# Shaping a nanobody against a Corynebacterium cupin

The target is a cupin from Corynebacterium.

Target sequence: MADWTYIDGLADAHPGIEKTNYEIPRTDIKQAKPEVDLRGVTDGARVIRLAFRDGDVMPDHHAAAPILIMGQTGTVDISVEGADAPVTVTPGTGLHIGAKITHSLTALESATVTLLVLD

Starting nanobody, numbered sequentially along the chain: QVQLQESGGGLVQAGGSLRLSCAASGGTFSISAMGWFRQAPGKEREFVAASSLVLGITYYADSVRGRFTISRDNAKNTVYLEMNSLKPEDTAVYYCAAGTDKNGLKFLPKEYDFWGQGTQVTVSS

This is the structural model for those sequences.
């Protein structure tokens, strides 16, 4: 078993066209969802790239394990069950969320975050 | 070939609880996600809940969040839907679905490759 794992592409932008056209409503979950991409599995973590166009939403979800969300590019707001206000995540910041706690993410601009599922 | 079999449907009073099961068999190692949809008479099949096995996350339709819980038993290749605080509008045929695409959250029926036969849930007032 190797003692290390290289993981690339964590800051890669959403491959789709930015949605600046009023003809495609932001509430259409098929049209407004981020790219969700498994980048690697290591001992104790799944490493997932979440790439958002401006205004994309990852709707309410949870993991069975704790998670760590780390900003890579741009700005996202994270709404967490039980919190009074969203938490803003930018490059160089992160948010740990306990197991089974429901949360959602909304991009305030084109953005990429790393989601670690700590299982 | 993946095959899905639902069970656990039935008649329940409003406010009650029910647990659905979906057992997967066949080439199940290719399954990346399992989920539940429902279809009321005269309506389109709509998303209820899903568990992404590959991503390790679980997500729900807004209408069932906080009331329904999806879980799985990987040893048995079985996914469950625990339905609490049931309302008459939850009355529908519930379908289990499985998908093989590793990425993305899957909210649409066309994103799932395999389907069960359905189990009826009826919630009386």
């Amino acid at each position: 078993m190797a003692d290390w794992t290289y993981i690339d592409g964590l800051a890669d932008a959403h491959p789709g066209i930015e949605k600046t056209n009023y003809e495609i409503p932001r509430t259409d979950i098929k049209q407004a969802k981020p790219e969700v991409d498994l980048r690697g599995v290591t001992d104790g973590a799944r490493v997932i790239r979440l790439a958002f166009r401006d205004g994309d939403v990852m709707p309410d979800h949870h993991a069975a394990a704790p998670i760590l969300i780390m900003g890579q590019t741009g700005t996202v707001d994270i709404s967490v069950e039980g919190a009074d206000a969203p938490v803003t995540v930018t490059p160089g910041t992160g948010l740990h969320i306990g197991a089974k706690i429901t949360h959602s993410l909304t991009a305030l601009e084109s953005a990429t975050v790393t989601l670690l599922v700590l299982d | 070939q993946v095959q899905l079999q639902e069970s656990g449907g039935g008649l329940v009073q409003a406010g009650g609880s029910l647990r659905l099961s979906c057992a997967a068999s066949g080439g199940t190692f290719s399954i990346s996600a399992m989920g539940w949809f429902r279809q009321a008479p005269g309506k389109e099949r709509e998303f209820v809940a899903a568990s992404s096995l590959v991503l390790g996350i679980t997500y729900y339709a807004d209408s069932v969040r906080g009331r329904f819980t999806i879980s799985r038993d990987n040893a048995k290749n079985t996914v469950y839907l625990e339905m609490n605080s049931l309302k008459p509008e939850d009355t529908a045929v519930y379908y289990c679905a499985a998908g093989t695409d590793k990425n993305g959250l899957k909210f649409l029926p066309k994103e799932y490759d395999f389907w069960g036969q359905g189990t009826q849930v009826t919630v009386s007032s």

All structures and binding outcomes described here come from a structure prediction model, and none has been measured.

## CDR3 and the target's K33

The first candidate carries F107→I in CDR3, and it comes out far ahead in the prediction. The phenylalanine rests against target P59, whereas the isoleucine lies against target K33. That lysine already forms a salt bridge with binder E111 and a hydrogen bond with the backbone of binder L105, so a smaller aliphatic side chain may help enclose it. This candidate becomes the parent sequence.

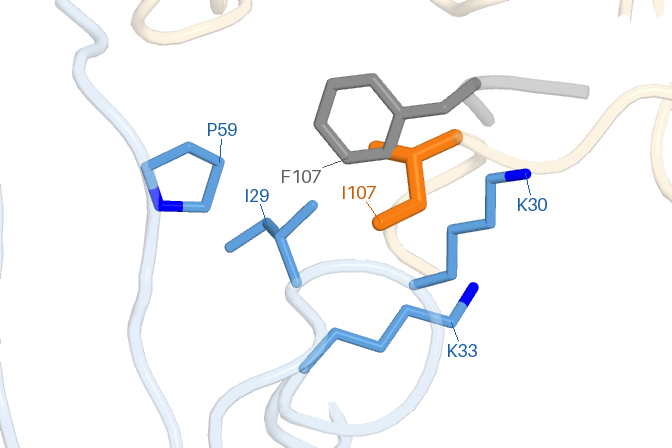
F107→I beside target I29, K30, K33 and P59, with the old side chain in gray, the new one in orange and target residues in blue. The close-ups each come from a single predicted structure, whose polar contacts are dashed; the text counts only contacts that most of the models share.

## The nonpolar surface around target V36

With L55→K in CDR2, the modelled interaction gets much weaker. The leucine sits against target V36, D37, L38 and I48, while the lysine variant cannot be placed reliably. Burying a charge on this mostly nonpolar patch is probably costly, and L55 stays.

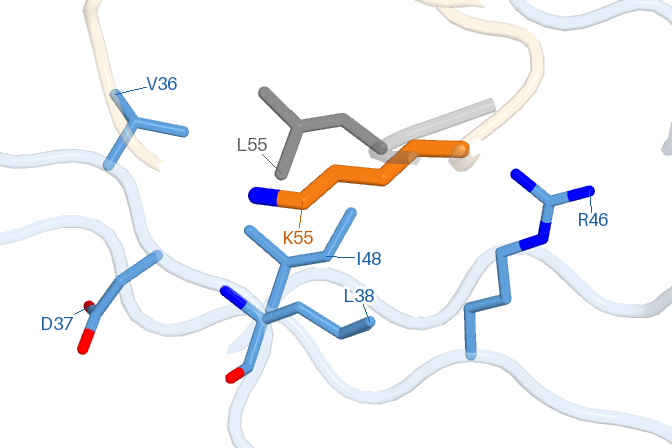
L55→K, overlaid on the parent pose, near target V36, D37, L38, R46 and I48.

The CDR3 candidate G104→A/L105→I/E111→D is far less likely to bind, by the model. In the parent sequence, G104 makes a backbone hydrogen bond with target V36, L105 covers target V36, M58 and P59, and E111 pairs with target K33. The mutations look conservative, yet together they leave no dependable binding mode. None can be blamed alone, and none is kept.

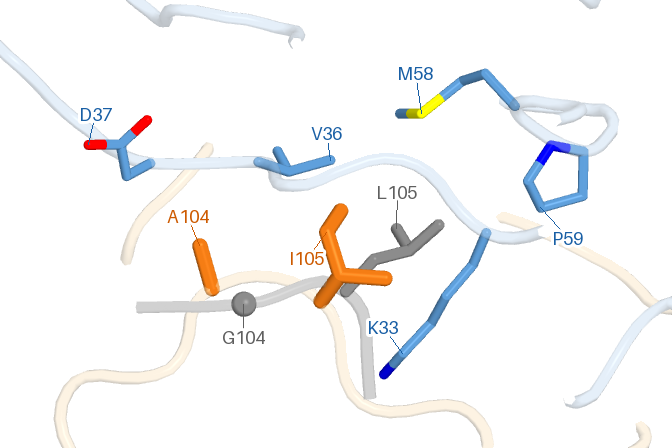
G104→A/L105→I, overlaid on the parent pose, near target K33, V36, D37, M58 and P59.

## CDR2 along the target's strands

For T58→S in CDR2, the predicted effect is positive. Both residues touch target H62 and form a backbone-to-backbone hydrogen bond with it, but the binder's framework residue Y60 now gains a hydrogen bond to that histidine. Removing threonine's methyl group may let this stretch settle differently. S58 joins the parent sequence.

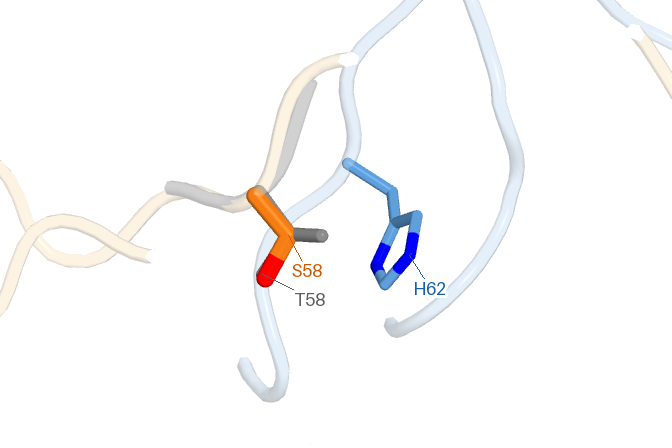
T58→S beside target H62.

Also in CDR2, L53→Q/V54→I/Y59→F comes out behind in the prediction. The backbones at 53 and 54 still bond to target R46, residue 54 still meets target L38, and the ring at 59 remains on target H61. These unchanged contacts do not explain the decline. The parent sequence stands.

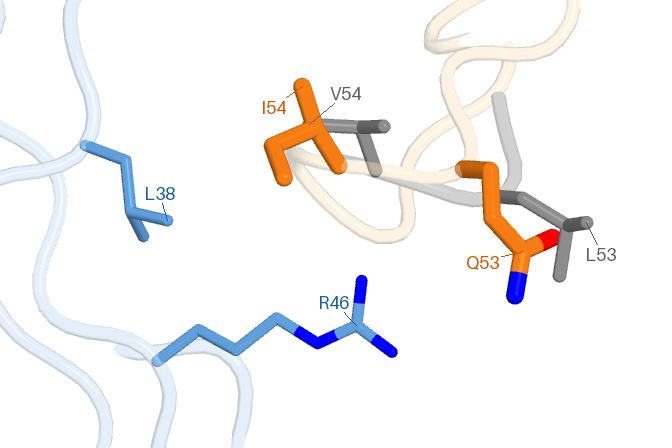
L53→Q/V54→I beside target L38 and R46.

## Loop contacts near target M58 and R46

With L105→D in CDR3, the modelled interface deteriorates sharply. Leucine lies across target V36, M58 and P59, and the model finds no convincing placement once aspartate replaces it. A short, charged side chain would give up water here while covering little of this greasy surface. L105 is retained.

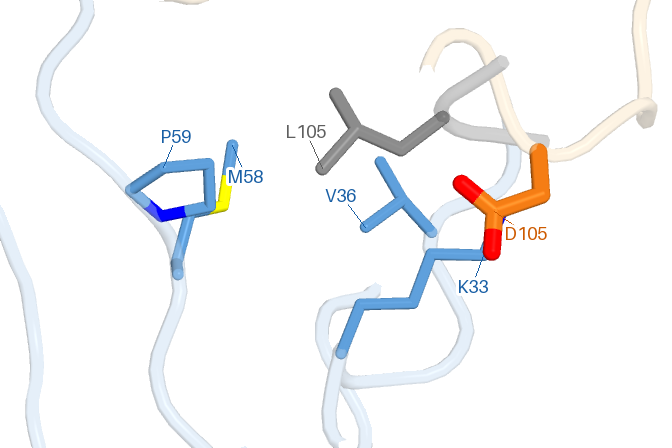
L105→D, overlaid on the parent pose, near target K33, V36, M58 and P59.

The CDR2 mutation G56→Y has a strongly negative predicted effect. Glycine only grazes target R46, H62, A63, A64 and V117. Tyrosine presses against target R46, A64 and V117, but the backbone of binder L53 loses its hydrogen bond to R46. The ring seems to crowd a spot where the loop needs to lie close, so added contact is no gain. Glycine stays.

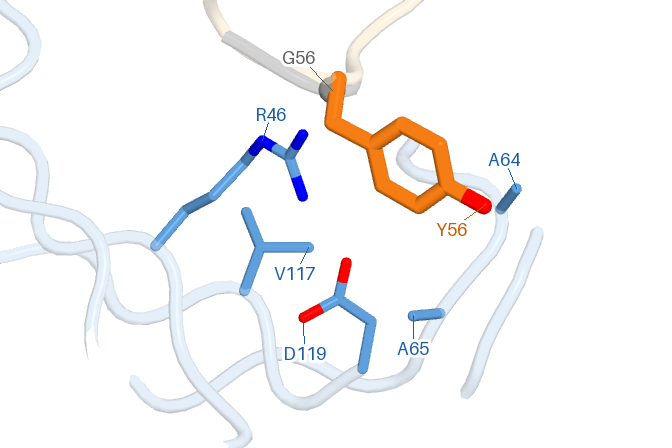
G56→Y among target R46, A64, A65, V117 and D119.

Back in CDR3, L105→F comes out far behind in the prediction and is dropped. The backbone bond to target K33 survives, as do the contacts with target V36 and M58, but the ring meets target H61 in place of P59. Being hydrophobic is apparently not enough here: size and shape seem to matter too.

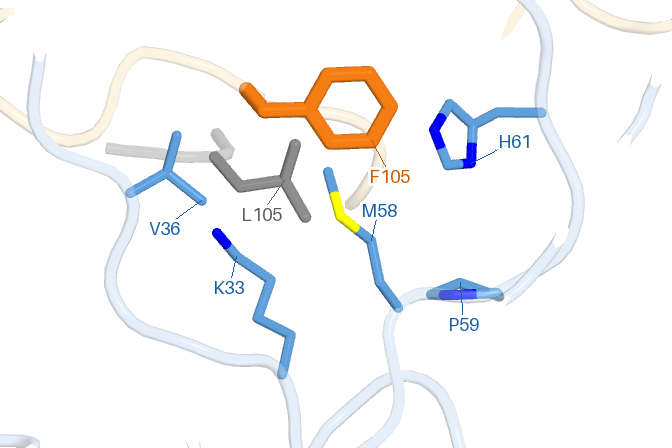
L105→F beside target K33, V36, M58, P59 and H61.

## CDR2 and CDR3 together

The candidate V54→E/S58→N/I107→F is much less likely to bind, by the model. The nanobody adopts a different pose. Residue 54 gives up target L38 and R46 and finds no consistent partner, while residue 58 leaves target H62 and merely brushes target N21 and Y22. Residue 107 moves from target K33 to L38, R46 and I48. With the whole binder repositioned, the individual effects cannot be separated, and all three mutations are discarded.

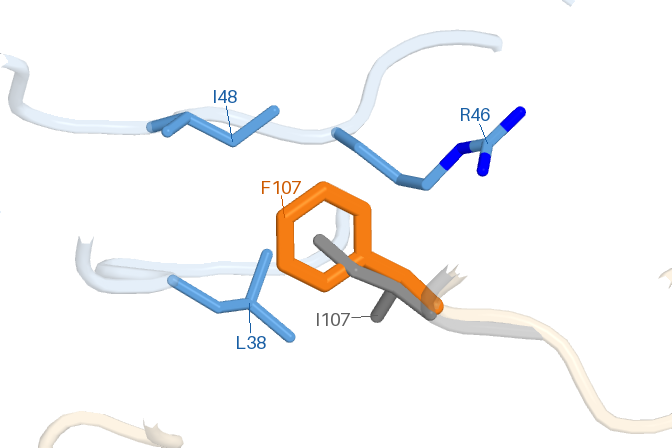
I107→F near target L38, R46 and I48, with the parent binder overlaid on the candidate's pose.

With V54→W/G104→L/L105→T, the modelled interaction becomes far weaker. Again the pose changes: residue 54 trades target L38 and R46 for H61, and residue 104 exchanges its backbone bond to target V36 for contacts with target M58, H61 and L115. T105 leaves the leucine's site, touching target I48 and bonding through its backbone to target R46. The new side chains, taken together, probably do not fit the original arrangement. The parent sequence is unchanged.

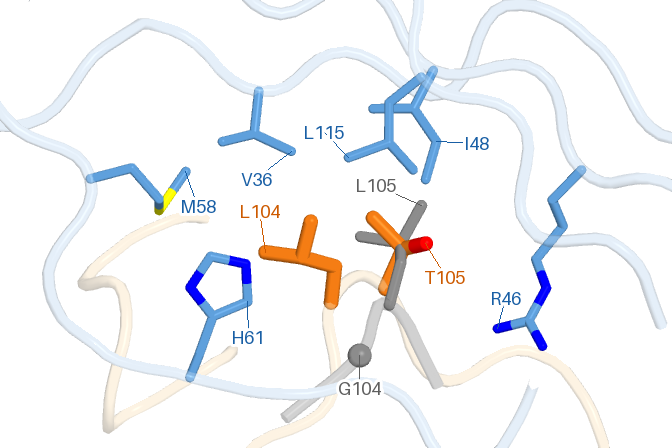
G104→L/L105→T near target V36, R46, I48, M58, H61 and L115, with the parent binder overlaid on the candidate's pose.

## Side chains facing target V36 and K33

The predicted effect of L105→Q in CDR3 is strongly negative. Where leucine covers target V36, M58 and P59, glutamine leaves the binder's position uncertain. Since glutamine is neutral, the trouble with aspartate was probably more than its charge: the site appears to want a nonpolar side chain shaped like leucine. L105 stays.

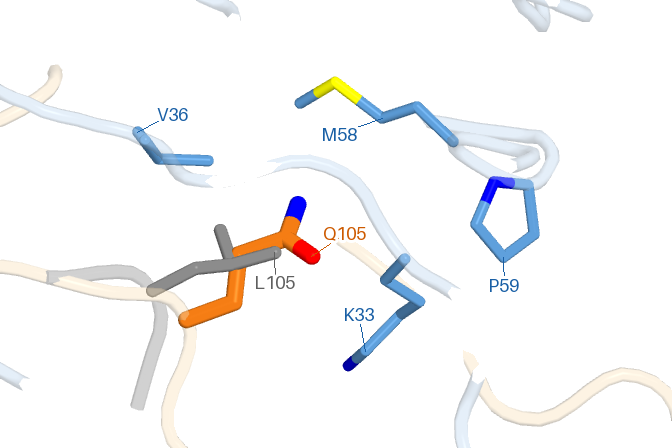
L105→Q beside target K33, V36, M58 and P59.

In CDR2, L55→N falls far behind in the prediction and is rejected. Leucine contacts target V36, L38 and I48, whereas the asparagine variant has no well-defined placement. The two side chains are broadly similar in shape, which points to polarity as the problem, in keeping with the lysine result.

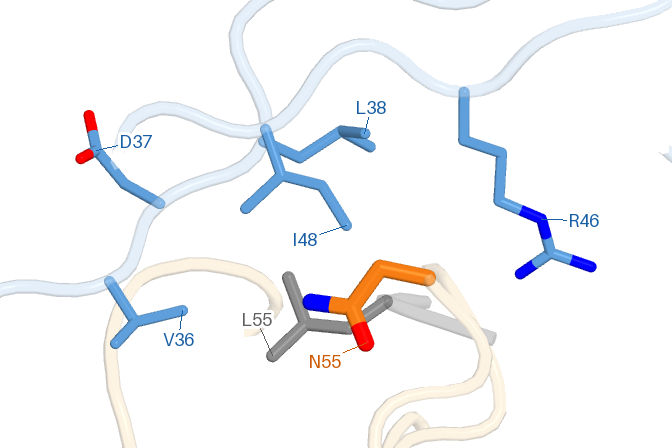
L55→N, overlaid on the parent pose, near target V36, D37, L38, R46 and I48.

The CDR3 mutation E111→S makes the nanobody far less likely to bind, by the model. Serine is short and uncharged, so it cannot reproduce glutamate's salt bridge to target K33, and no trustworthy complex emerges. This single mutation suggests that the charge pair is an important anchor. E111 is kept.

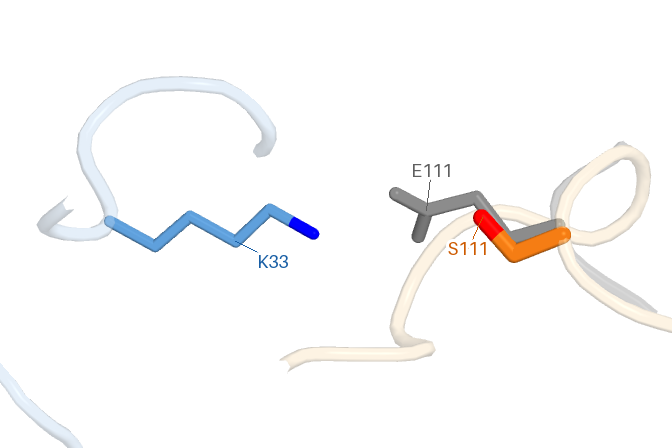
E111→S, overlaid on the parent pose, near target K33.

## Around target H61 and Q31

With L55→V/I57→L/L108→F, spanning CDR2 and CDR3, the modelled interface improves. Valine keeps the contacts with target V36, L38 and I48, so this patch accepts a smaller nonpolar residue. L57 holds target H61 and also reaches target A63. F108 lies against target Q31 and K33, where leucine had no lasting contact.

Elsewhere, binder Y59 gains target M58 and binder L105 now rests against target K33 and P34, although binder Y60 loses its hydrogen bond to target H62. Broader packing may account for the advance, but no single mutation can take the credit. All three enter the parent sequence.

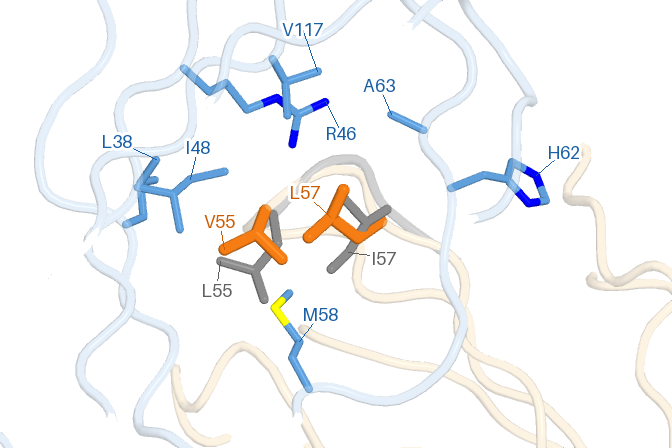
L55→V/I57→L among target L38, R46, I48, M58, H62, A63 and V117.

For L53→F/L57→I/S58→T in CDR2, the modelled interaction gets weaker. Residue 53 keeps its backbone bond to target R46, and T58 adds a hydrogen bond to target H62. However, residue 57 loses target A63 and binder Y59 loses target M58. The lost packing may outweigh the extra bond, and the result agrees with the earlier preference for serine at 58. None of these mutations is carried forward.

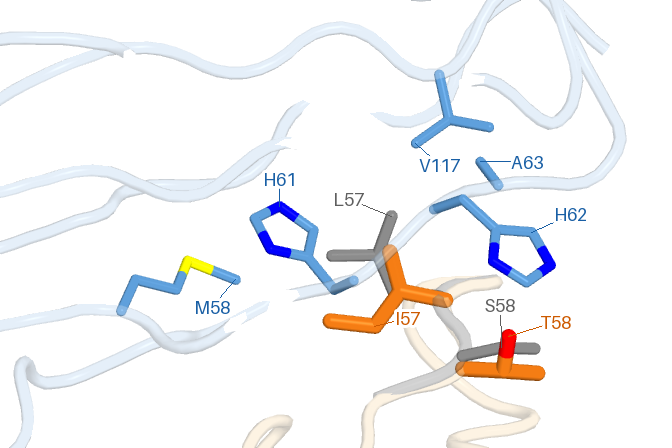
L57→I/S58→T beside target M58, H61, H62, A63 and V117.

The candidate Y59→R/G104→L/F108→I, which alters both loops, comes out far behind in the prediction. In the parent sequence, Y59 covers target M58 and H61, G104 pairs with the backbone of target V36, and F108 meets target Q31 and K33. The variant cannot be positioned with any certainty. Losing either ring or adding bulk at the glycine could each contribute, and the parent sequence stands.

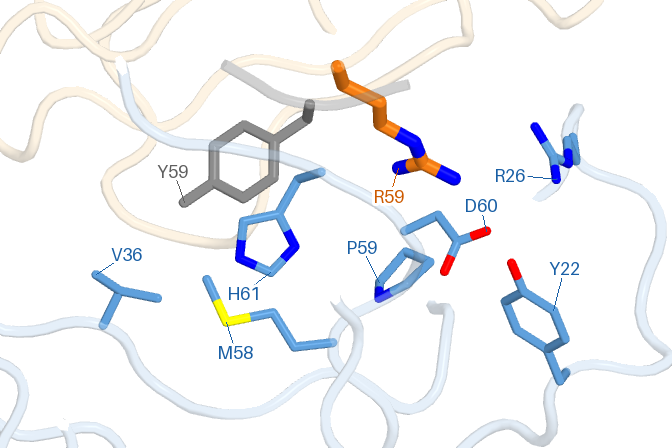
Y59→R with target Y22, R26, V36, M58, P59, D60 and H61.

## The interface as a whole

The best design carries L55→V/I57→L/T58→S/F107→I/L108→F. It is far more likely to bind than the starting nanobody, by the model, and its interface is predicted with confidence.

Its sequence: QVQLQESGGGLVQAGGSLRLSCAASGGTFSISAMGWFRQAPGKEREFVAASSLVVGLSYYADSVRGRFTISRDNAKNTVYLEMNSLKPEDTAVYYCAAGTDKNGLKIFPKEYDFWGQGTQVTVSS

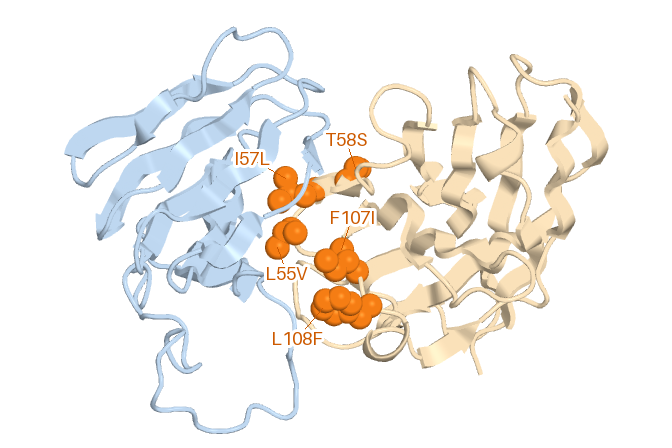
The whole final complex, with the target in pale blue, the binder in pale orange and side chains that differ from the start as orange spheres.

The predictions favor a CDR3 that surrounds target K33, with glutamate at 111 for the salt bridge, isoleucine at 107, and leucine at 105 extending over target V36 and P59. In CDR2 they favor an aliphatic residue, leucine or valine, at 55 against target V36, L38 and I48, and serine at 58, where the backbone pairs with target H62. Binder L57 and F108 add packing, though they are favored only as part of a group. Binder Y59 covers target M58 and H61, and framework residues Y60 and R65, never varied, engage target D60.

The predictions argue against polar or charged side chains at binder positions 55 and 105, aromatic rings at 56, 105 and 107, and loss of the negative charge at 111. They support keeping glycine at 56, and probably at 104, although that position changes only alongside others.